# Nanobody mutations at the interface with Predicted ORF

Target, Predicted ORF: MARYMREDLRNDLKGINEVAKERGKVTYLEAQGRNGYTGLDEYSSITNRCIRTIKCGTPKECLHAALEWAI

Starting nanobody, numbered sequentially along the chain: EVQLVESGGGVVQPGGSLRLSCAASGSPSSNALKAWYRQAPGKQRELVALIGFLPVTISADSVKGRFTISRVNAKDTVYLQMNSLRPEDTALYYCYMNVNHGDTFDVYWGQGTLVTVSS

Structure prediction before any mutation:
Amino acid sequence: MARYMREDLRNDLKGINEVAKERGKVTYLEAQGRNGYTGLDEYSSITNRCIRTIKCGTPKECLHAALEWAI
Amino acid sequence: EVQLVESGGGVVQPGGSLRLSCAASGSPSSNALKAWYRQAPGKQRELVALIGFLPVTISADSVKGRFTISRVNAKDTVYLQMNSLRPEDTALYYCYMNVNHGDTFDVYWGQGTLVTVSS
Repeated sequence: MARYMREDLRNDLKGINEVAKERGKVTYLEAQGRNGYTGLDEYSSITNRCIRTIKCGTPKECLHAALEWAI
Repeated sequence: EVQLVESGGGVVQPGGSLRLSCAASGSPSSNALKAWYRQAPGKQRELVALIGFLPVTISADSVKGRFTISRVNAKDTVYLQMNSLRPEDTALYYCYMNVNHGDTFDVYWGQGTLVTVSS
């Protein structure tokens, strides 16, 4: 049973962000460490400033949220 | 170099089913994000379904419950099972893969397979 870690999420976000770009989004997601969990934050591709947090939770929960955000 | 080849498109009646296949040739093993897109005449290309790491899948709202993306272990093959087809699903369907090569990643598109749903 392989554990899904924040670094795995960061790698997956690279592909997810490319899909979002293909769909015309001008934002991207990054994963940030929190006290005991992961924050999934949305950034402007124009300013590179954080717009909002999409999800806080486990890396797997954040992956689900990222896929919902990209579709 | 990776090449993607779609197959399985065709003409089907409303309510029918089709299964699209996408085979990758020359592909190294990787944690690629894989997807199906479609483009109807005169419309923008739209994302239909995604499959990611730990094969988490998601389908667009317009096809949720009807279309399911999947893959076969040990192969770089992706499927789209299309059920309860409607005339508005008529489009050219493209396979997409995003392959990580370390510092960069490469995006690959197939040539498309035509699905026609005619009443």

All structures and binding changes here come from a model's assessment of each variant's interface and are computed, not measured.

## CDR2 and the base of CDR3

Q: Trial 1 makes L50→Y + Y96→R. In the nanobody, L50 of CDR2 rests against target V19, L67 and I71, and Y96 of CDR3 also touches V19. What happens to predicted binding?

A: It falls sharply, so the starting design remains the reference, the best design so far on which each trial builds. The model cannot place the variant with confidence. A bulky tyrosine and a charged arginine may both suit this nonpolar patch poorly, but their effects cannot be separated.

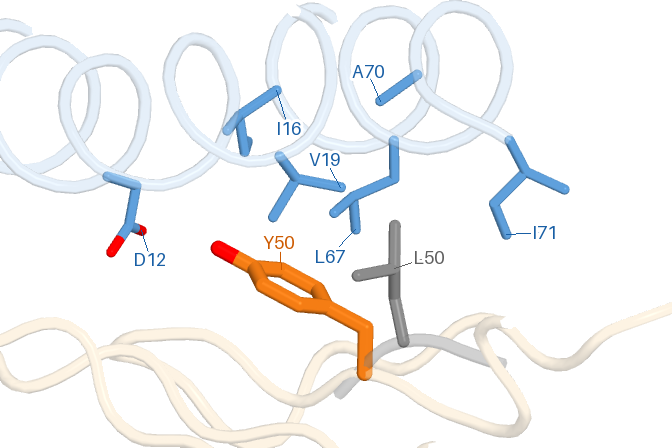
L50→Y, with the old side chain in gray, the new one in orange, and target residues including V19, L67 and I71 in blue. The close-ups each come from a single predicted structure, whose polar contacts are dashed; a bond that most other predictions lack is treated as absent in the text.

Q: Binder V56, in CDR2, lies against the target's helical residues L63, H64 and L67. How does V56→L fare in trial 2?

A: It is strongly favored by the calculation and joins the reference. Leucine touches the same three residues, and elsewhere binder N100 gains a hydrogen bond to target N11. The extra carbon probably lets the side chain fill the space against the helix more snugly.

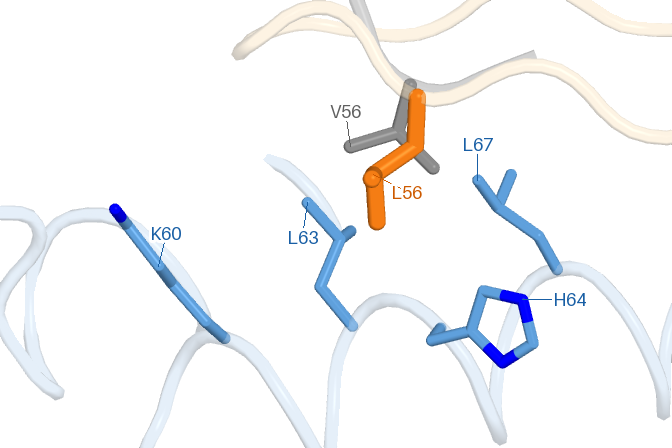
V56→L beside target K60, L63, H64 and L67.

Q: Trial 3 tries L54→N in CDR2, where the leucine now contacts target Y4, K60 and L63. What is the expected effect?

A: The mutation is expected to hurt, and L54 stays. Asparagine keeps only the K60 contact. Binder L56 also loses target L67, binder V107 loses target E18, and the hydrogen bond to target N11 disappears. A short polar amide seems a poor substitute for leucine against an aromatic ring and aliphatic carbons.

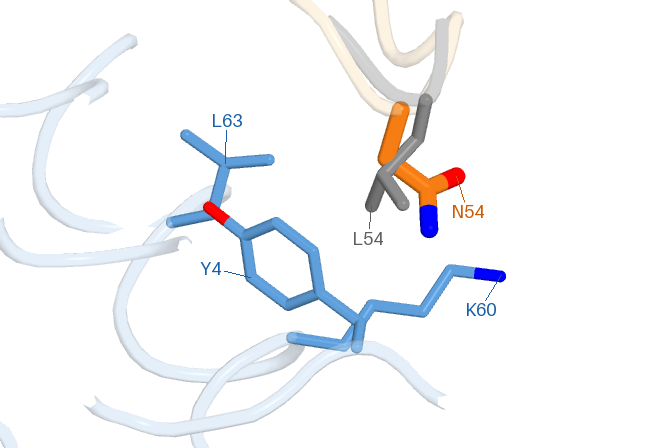
L54→N with target Y4, K60 and L63.

## CDR3 positions 106 and 96

Q: Binder D106 has no consistent contact with the target. What does D106→E do in trial 4?

A: Computed binding is essentially unchanged, and the mutation is not kept. Glutamate finds no lasting partner either, as might be expected when the same charge is moved only slightly outward. The bond from binder N100 to target N11 is lost at no evident cost.

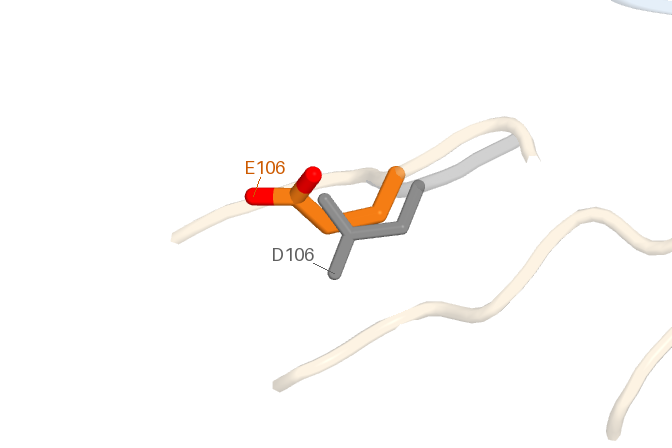
D106→E, with no target residue near enough to be drawn.

Q: Trial 5 makes Y96→F, removing the hydroxyl from the binder ring that touches target V19. How does the calculation respond?

A: The variant is predicted to bind far worse and has no reliable bound arrangement, so Y96 is retained. The V19 contact does not explain this, since phenylalanine could pack similarly. The hydroxyl may support the nanobody's local structure, though no hydrogen bond from it to the target is seen.

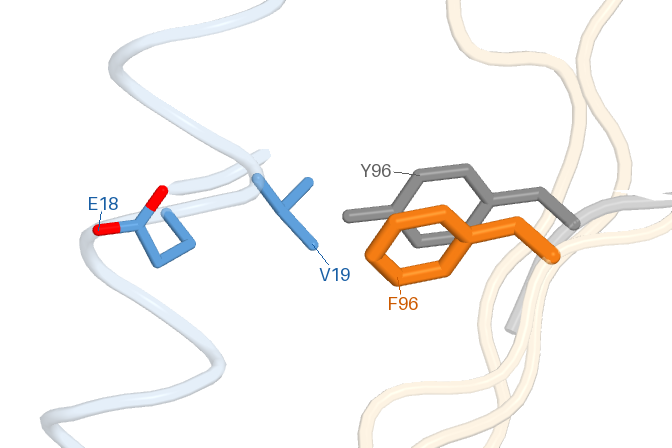
Y96→F near target E18 and V19.

## The leucines of CDR1 and CDR2

Q: In the reference, binder L50 touches target V19, while binder L54 meets target Y4, K60 and L63. What follows from L50→F + L54→F in trial 6?

A: The pair is strongly disfavored by the calculation, and both leucines stay. No trustworthy placement on the target emerges. Phenylalanine is still hydrophobic, so the size or shape of the rigid rings is the likelier problem, although either mutation could be responsible.

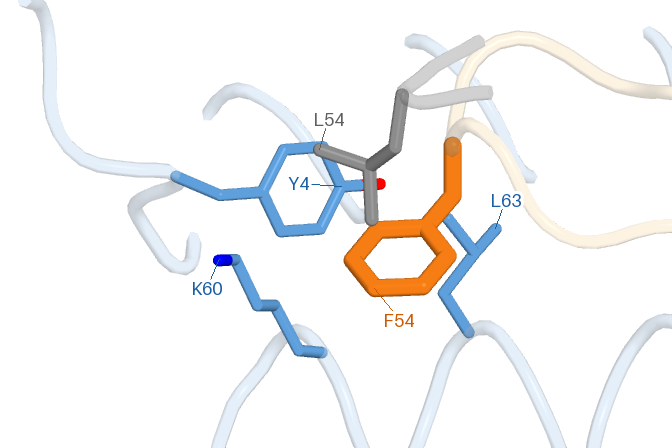
L54→F, with the variant laid onto the earlier design's pose beside target Y4, K60 and L63.

Q: Binder L33, in CDR1, sits against G15, I16 and V19 on a target helix. How does L33→P affect the complex in trial 7?

A: It is predicted to destabilize the complex greatly and is dropped. The model is too uncertain of the structure to assign new contacts. Proline probably cannot reach across the surface left open by target G15 as leucine does, and its constrained backbone may also distort CDR1.

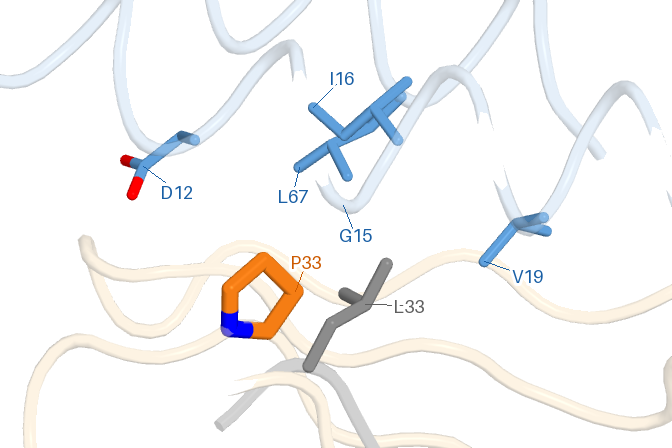
L33→P with target D12, G15, I16, V19 and L67.

## CDR3 and CDR2 along the target helices

Q: Trial 8 brings F105→I to CDR3, where the phenylalanine covers target K14, G15 and E18. Does computed binding change?

A: It goes up, and I105 is carried forward. Isoleucine keeps K14 and E18 but leaves G15, while binder N100 gains a hydrogen bond to the backbone of target N11. A smaller aliphatic group may fit the carbon stems of the two charged side chains better than a ring.

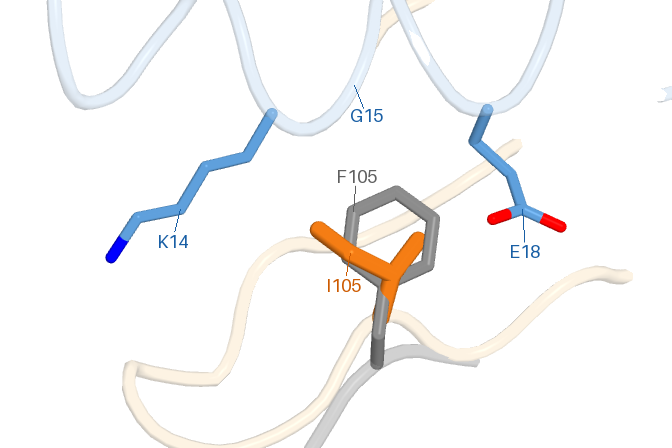
F105→I facing target K14, G15 and E18.

Q: Binder L50 now contacts target V19 and I71. What is predicted for L50→P in trial 9?

A: The variant is predicted to bind worse, so the reference stands. Proline touches target L67 instead. Binder I58, A60 and N98 pick up target E68, I71 and E18, respectively, but binder F53 loses target D12, and the bond to the target's N11 backbone goes. The added contacts apparently cannot make up for losing leucine's reach or for constraining the backbone.

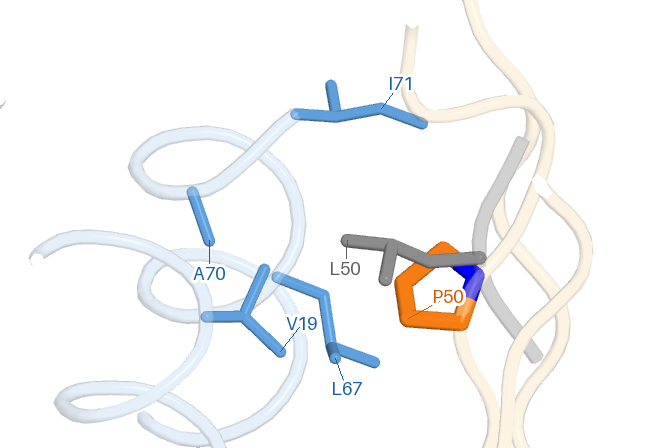
L50→P among target V19, L67, A70 and I71.

Q: Trial 10 swaps isomers with I105→L, at the binder position resting on target K14 and E18. How do the two compare?

A: The calculation has no clear preference, and I105 remains. Leucine touches target G15 and E18, giving up K14. This surface seems to accept more than one aliphatic shape.

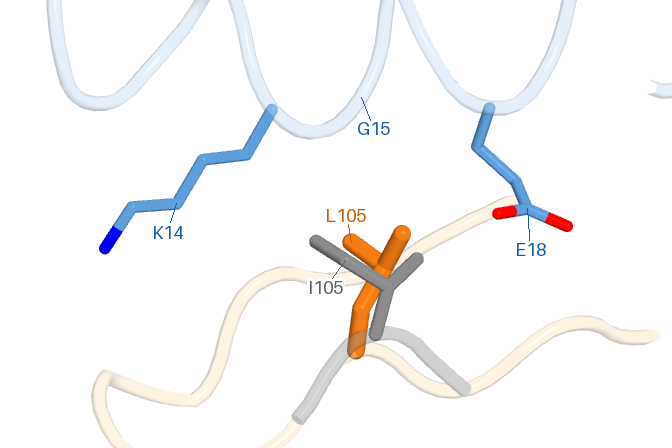
I105→L next to target K14, G15 and E18.

Q: Trial 11 combines F53→S + I58→A in CDR2. Binder F53 touches target D12 and L63, and binder I58 touches target L67 and I71. What comes of shrinking both?

A: Together they are expected to help, and both enter the reference. S53 forms a hydrogen bond with D12, while A58 contacts target L67, E68 and I71. Binder L50 gains target L67 and A70, binder L56 trades target L67 for K60, and the bond to the target's N11 backbone is lost. A hydroxyl plausibly suits aspartate better than a phenyl ring does, and alanine may let the helix settle closer. Neither mutation can be credited alone.

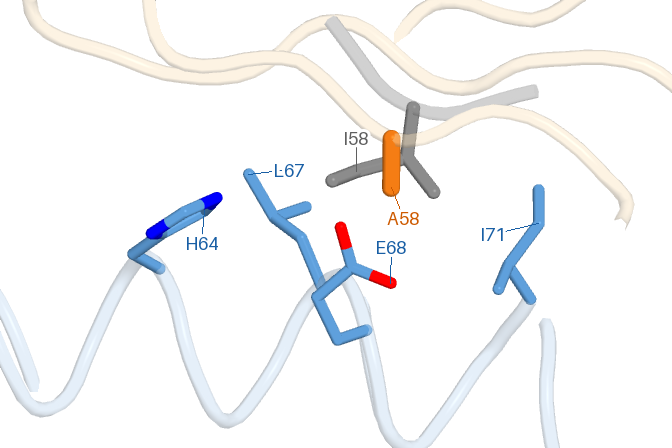
I58→A with target H64, L67, E68 and I71.

## Positions facing target E18, D12 and Y4

Q: Binder V107, in CDR3, leans on target E18. What does V107→N bring in trial 12?

A: Predicted binding stays about level, and valine is kept. Asparagine preserves the contact and adds a hydrogen bond to E18. That bond may only repay the cost of removing water from the two polar groups.

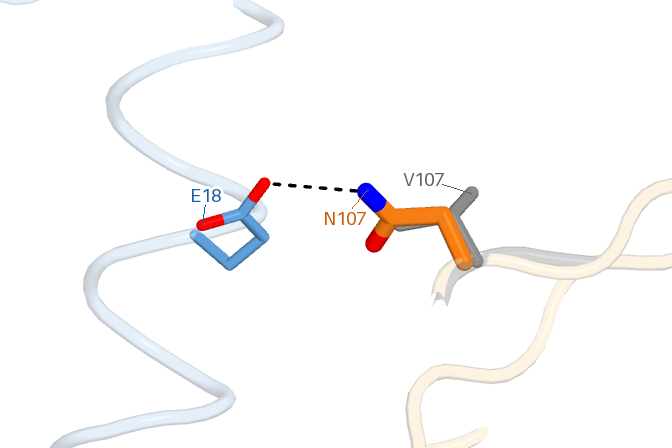
V107→N beside target E18.

Q: Trial 13 shortens the binder side chain that meets target K14 and E18, through I105→V. What is the computed result?

A: It is expected neither to help nor to hurt, leaving the reference as it is. Valine holds both contacts, and the backbone of binder G102 gains a hydrogen bond to K14. A small branched side chain appears sufficient here.

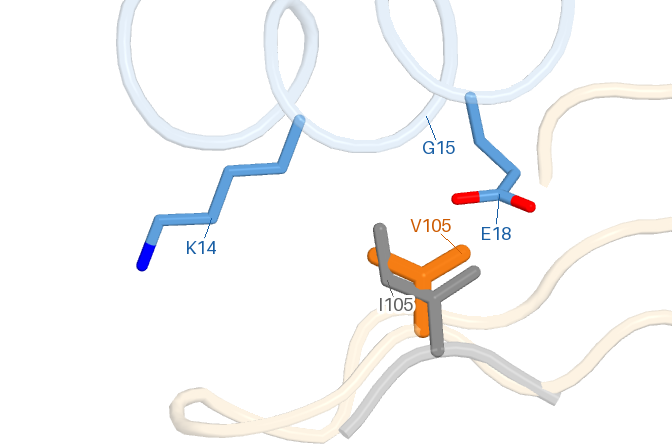
I105→V alongside target K14, G15 and E18.

Q: Binder N31, in CDR1, only grazes target D12. How does N31→S fare in trial 14?

A: The variant is predicted to bind about as well as the reference and is not adopted. Serine's contact with D12 is just as marginal, which suggests that neither small polar residue contributes much.

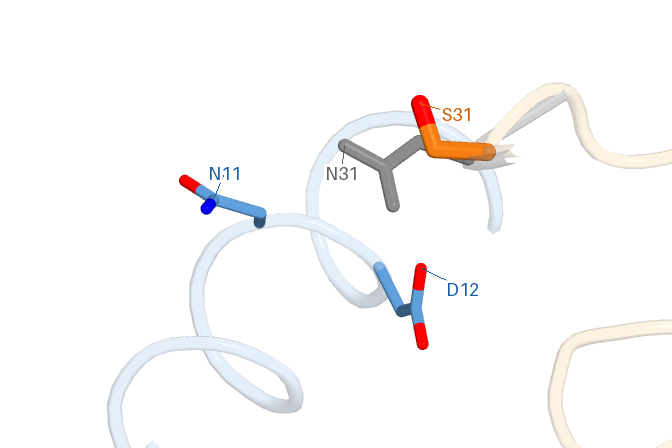
N31→S near target N11 and D12.

Q: Trial 15 makes L54→M, replacing the CDR2 leucine that lies against target Y4, K60 and L63. What does the model expect?

A: Computed binding hardly moves, and L54 stays. Methionine keeps Y4 and K60 but loses L63. Unlike asparagine, it offers a long nonpolar chain, which probably preserves enough of the packing.

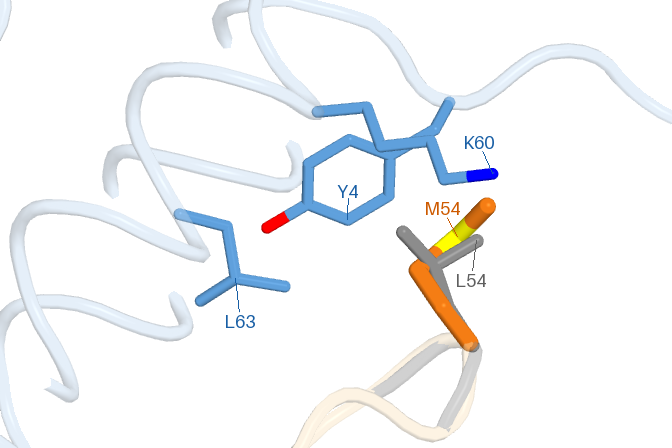
L54→M facing target Y4, K60 and L63.

Q: In trial 16, I105→R puts a positive charge where the binder's isoleucine touches target K14 and E18. What happens to the modelled complex?

A: Arginine is predicted to destabilize it, so I105 is retained. The new side chain touches only K14 and forms no salt bridge with E18. Lost packing and the nearby like charge of lysine are plausible causes.

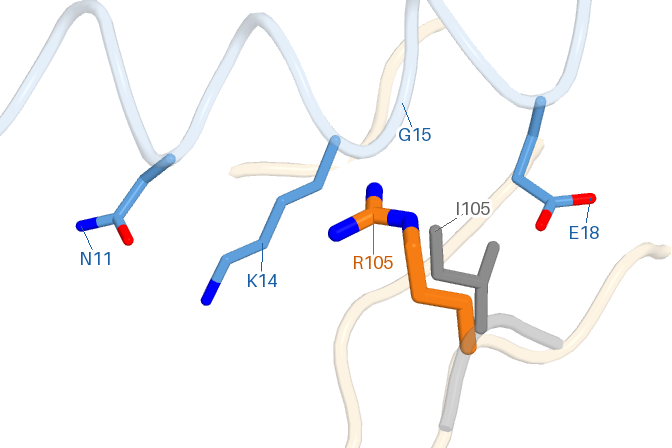
I105→R with target N11, K14, G15 and E18.

## The whole interface

The best design carries F53→S + V56→L + I58→A + F105→I. It is predicted to bind far better than the starting nanobody, and its interface is modelled with confidence.

Final nanobody: EVQLVESGGGVVQPGGSLRLSCAASGSPSSNALKAWYRQAPGKQRELVALIGSLPLTASADSVKGRFTISRVNAKDTVYLQMNSLRPEDTALYYCYMNVNHGDTIDVYWGQGTLVTVSS

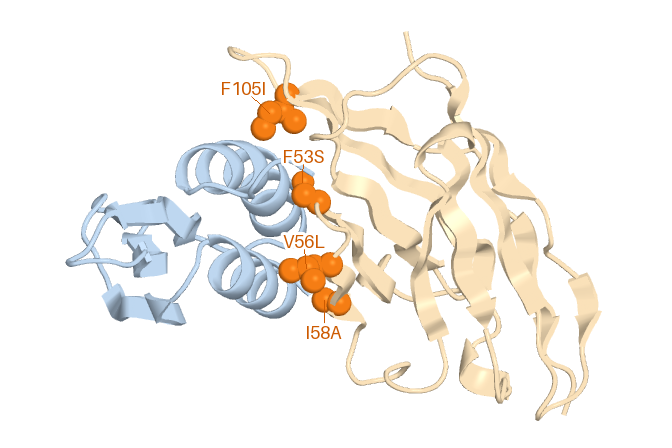
The final complex, with the target in pale blue, the binder in pale orange, and the side chains that differ from the start as orange spheres.

The predictions favor an aliphatic core against the target's helices. Binder L33 covers target G15, I16 and V19, and binder L50 spans target V19, L67, A70 and I71. Leucine is much preferred to valine at binder position 56, while position 54 accepts leucine or methionine against target Y4. Position 96 favors tyrosine, hydroxyl included.

Around that core, the calculation prefers isoleucine, leucine or valine at binder position 105, beside target E18. It also favors serine at 53, bonded to target D12, together with alanine at 58. In the final model, framework residues R45 and K64 form salt bridges with target E22 and E68, though no trial tests them.

The predictions argue against proline at binder positions 33 and 50, asparagine at 54, phenylalanine at 96 and arginine at 105, as well as both pairs that place an aromatic ring at 50. Overall, they reward well-fitted nonpolar side chains more dependably than added hydrogen bonds.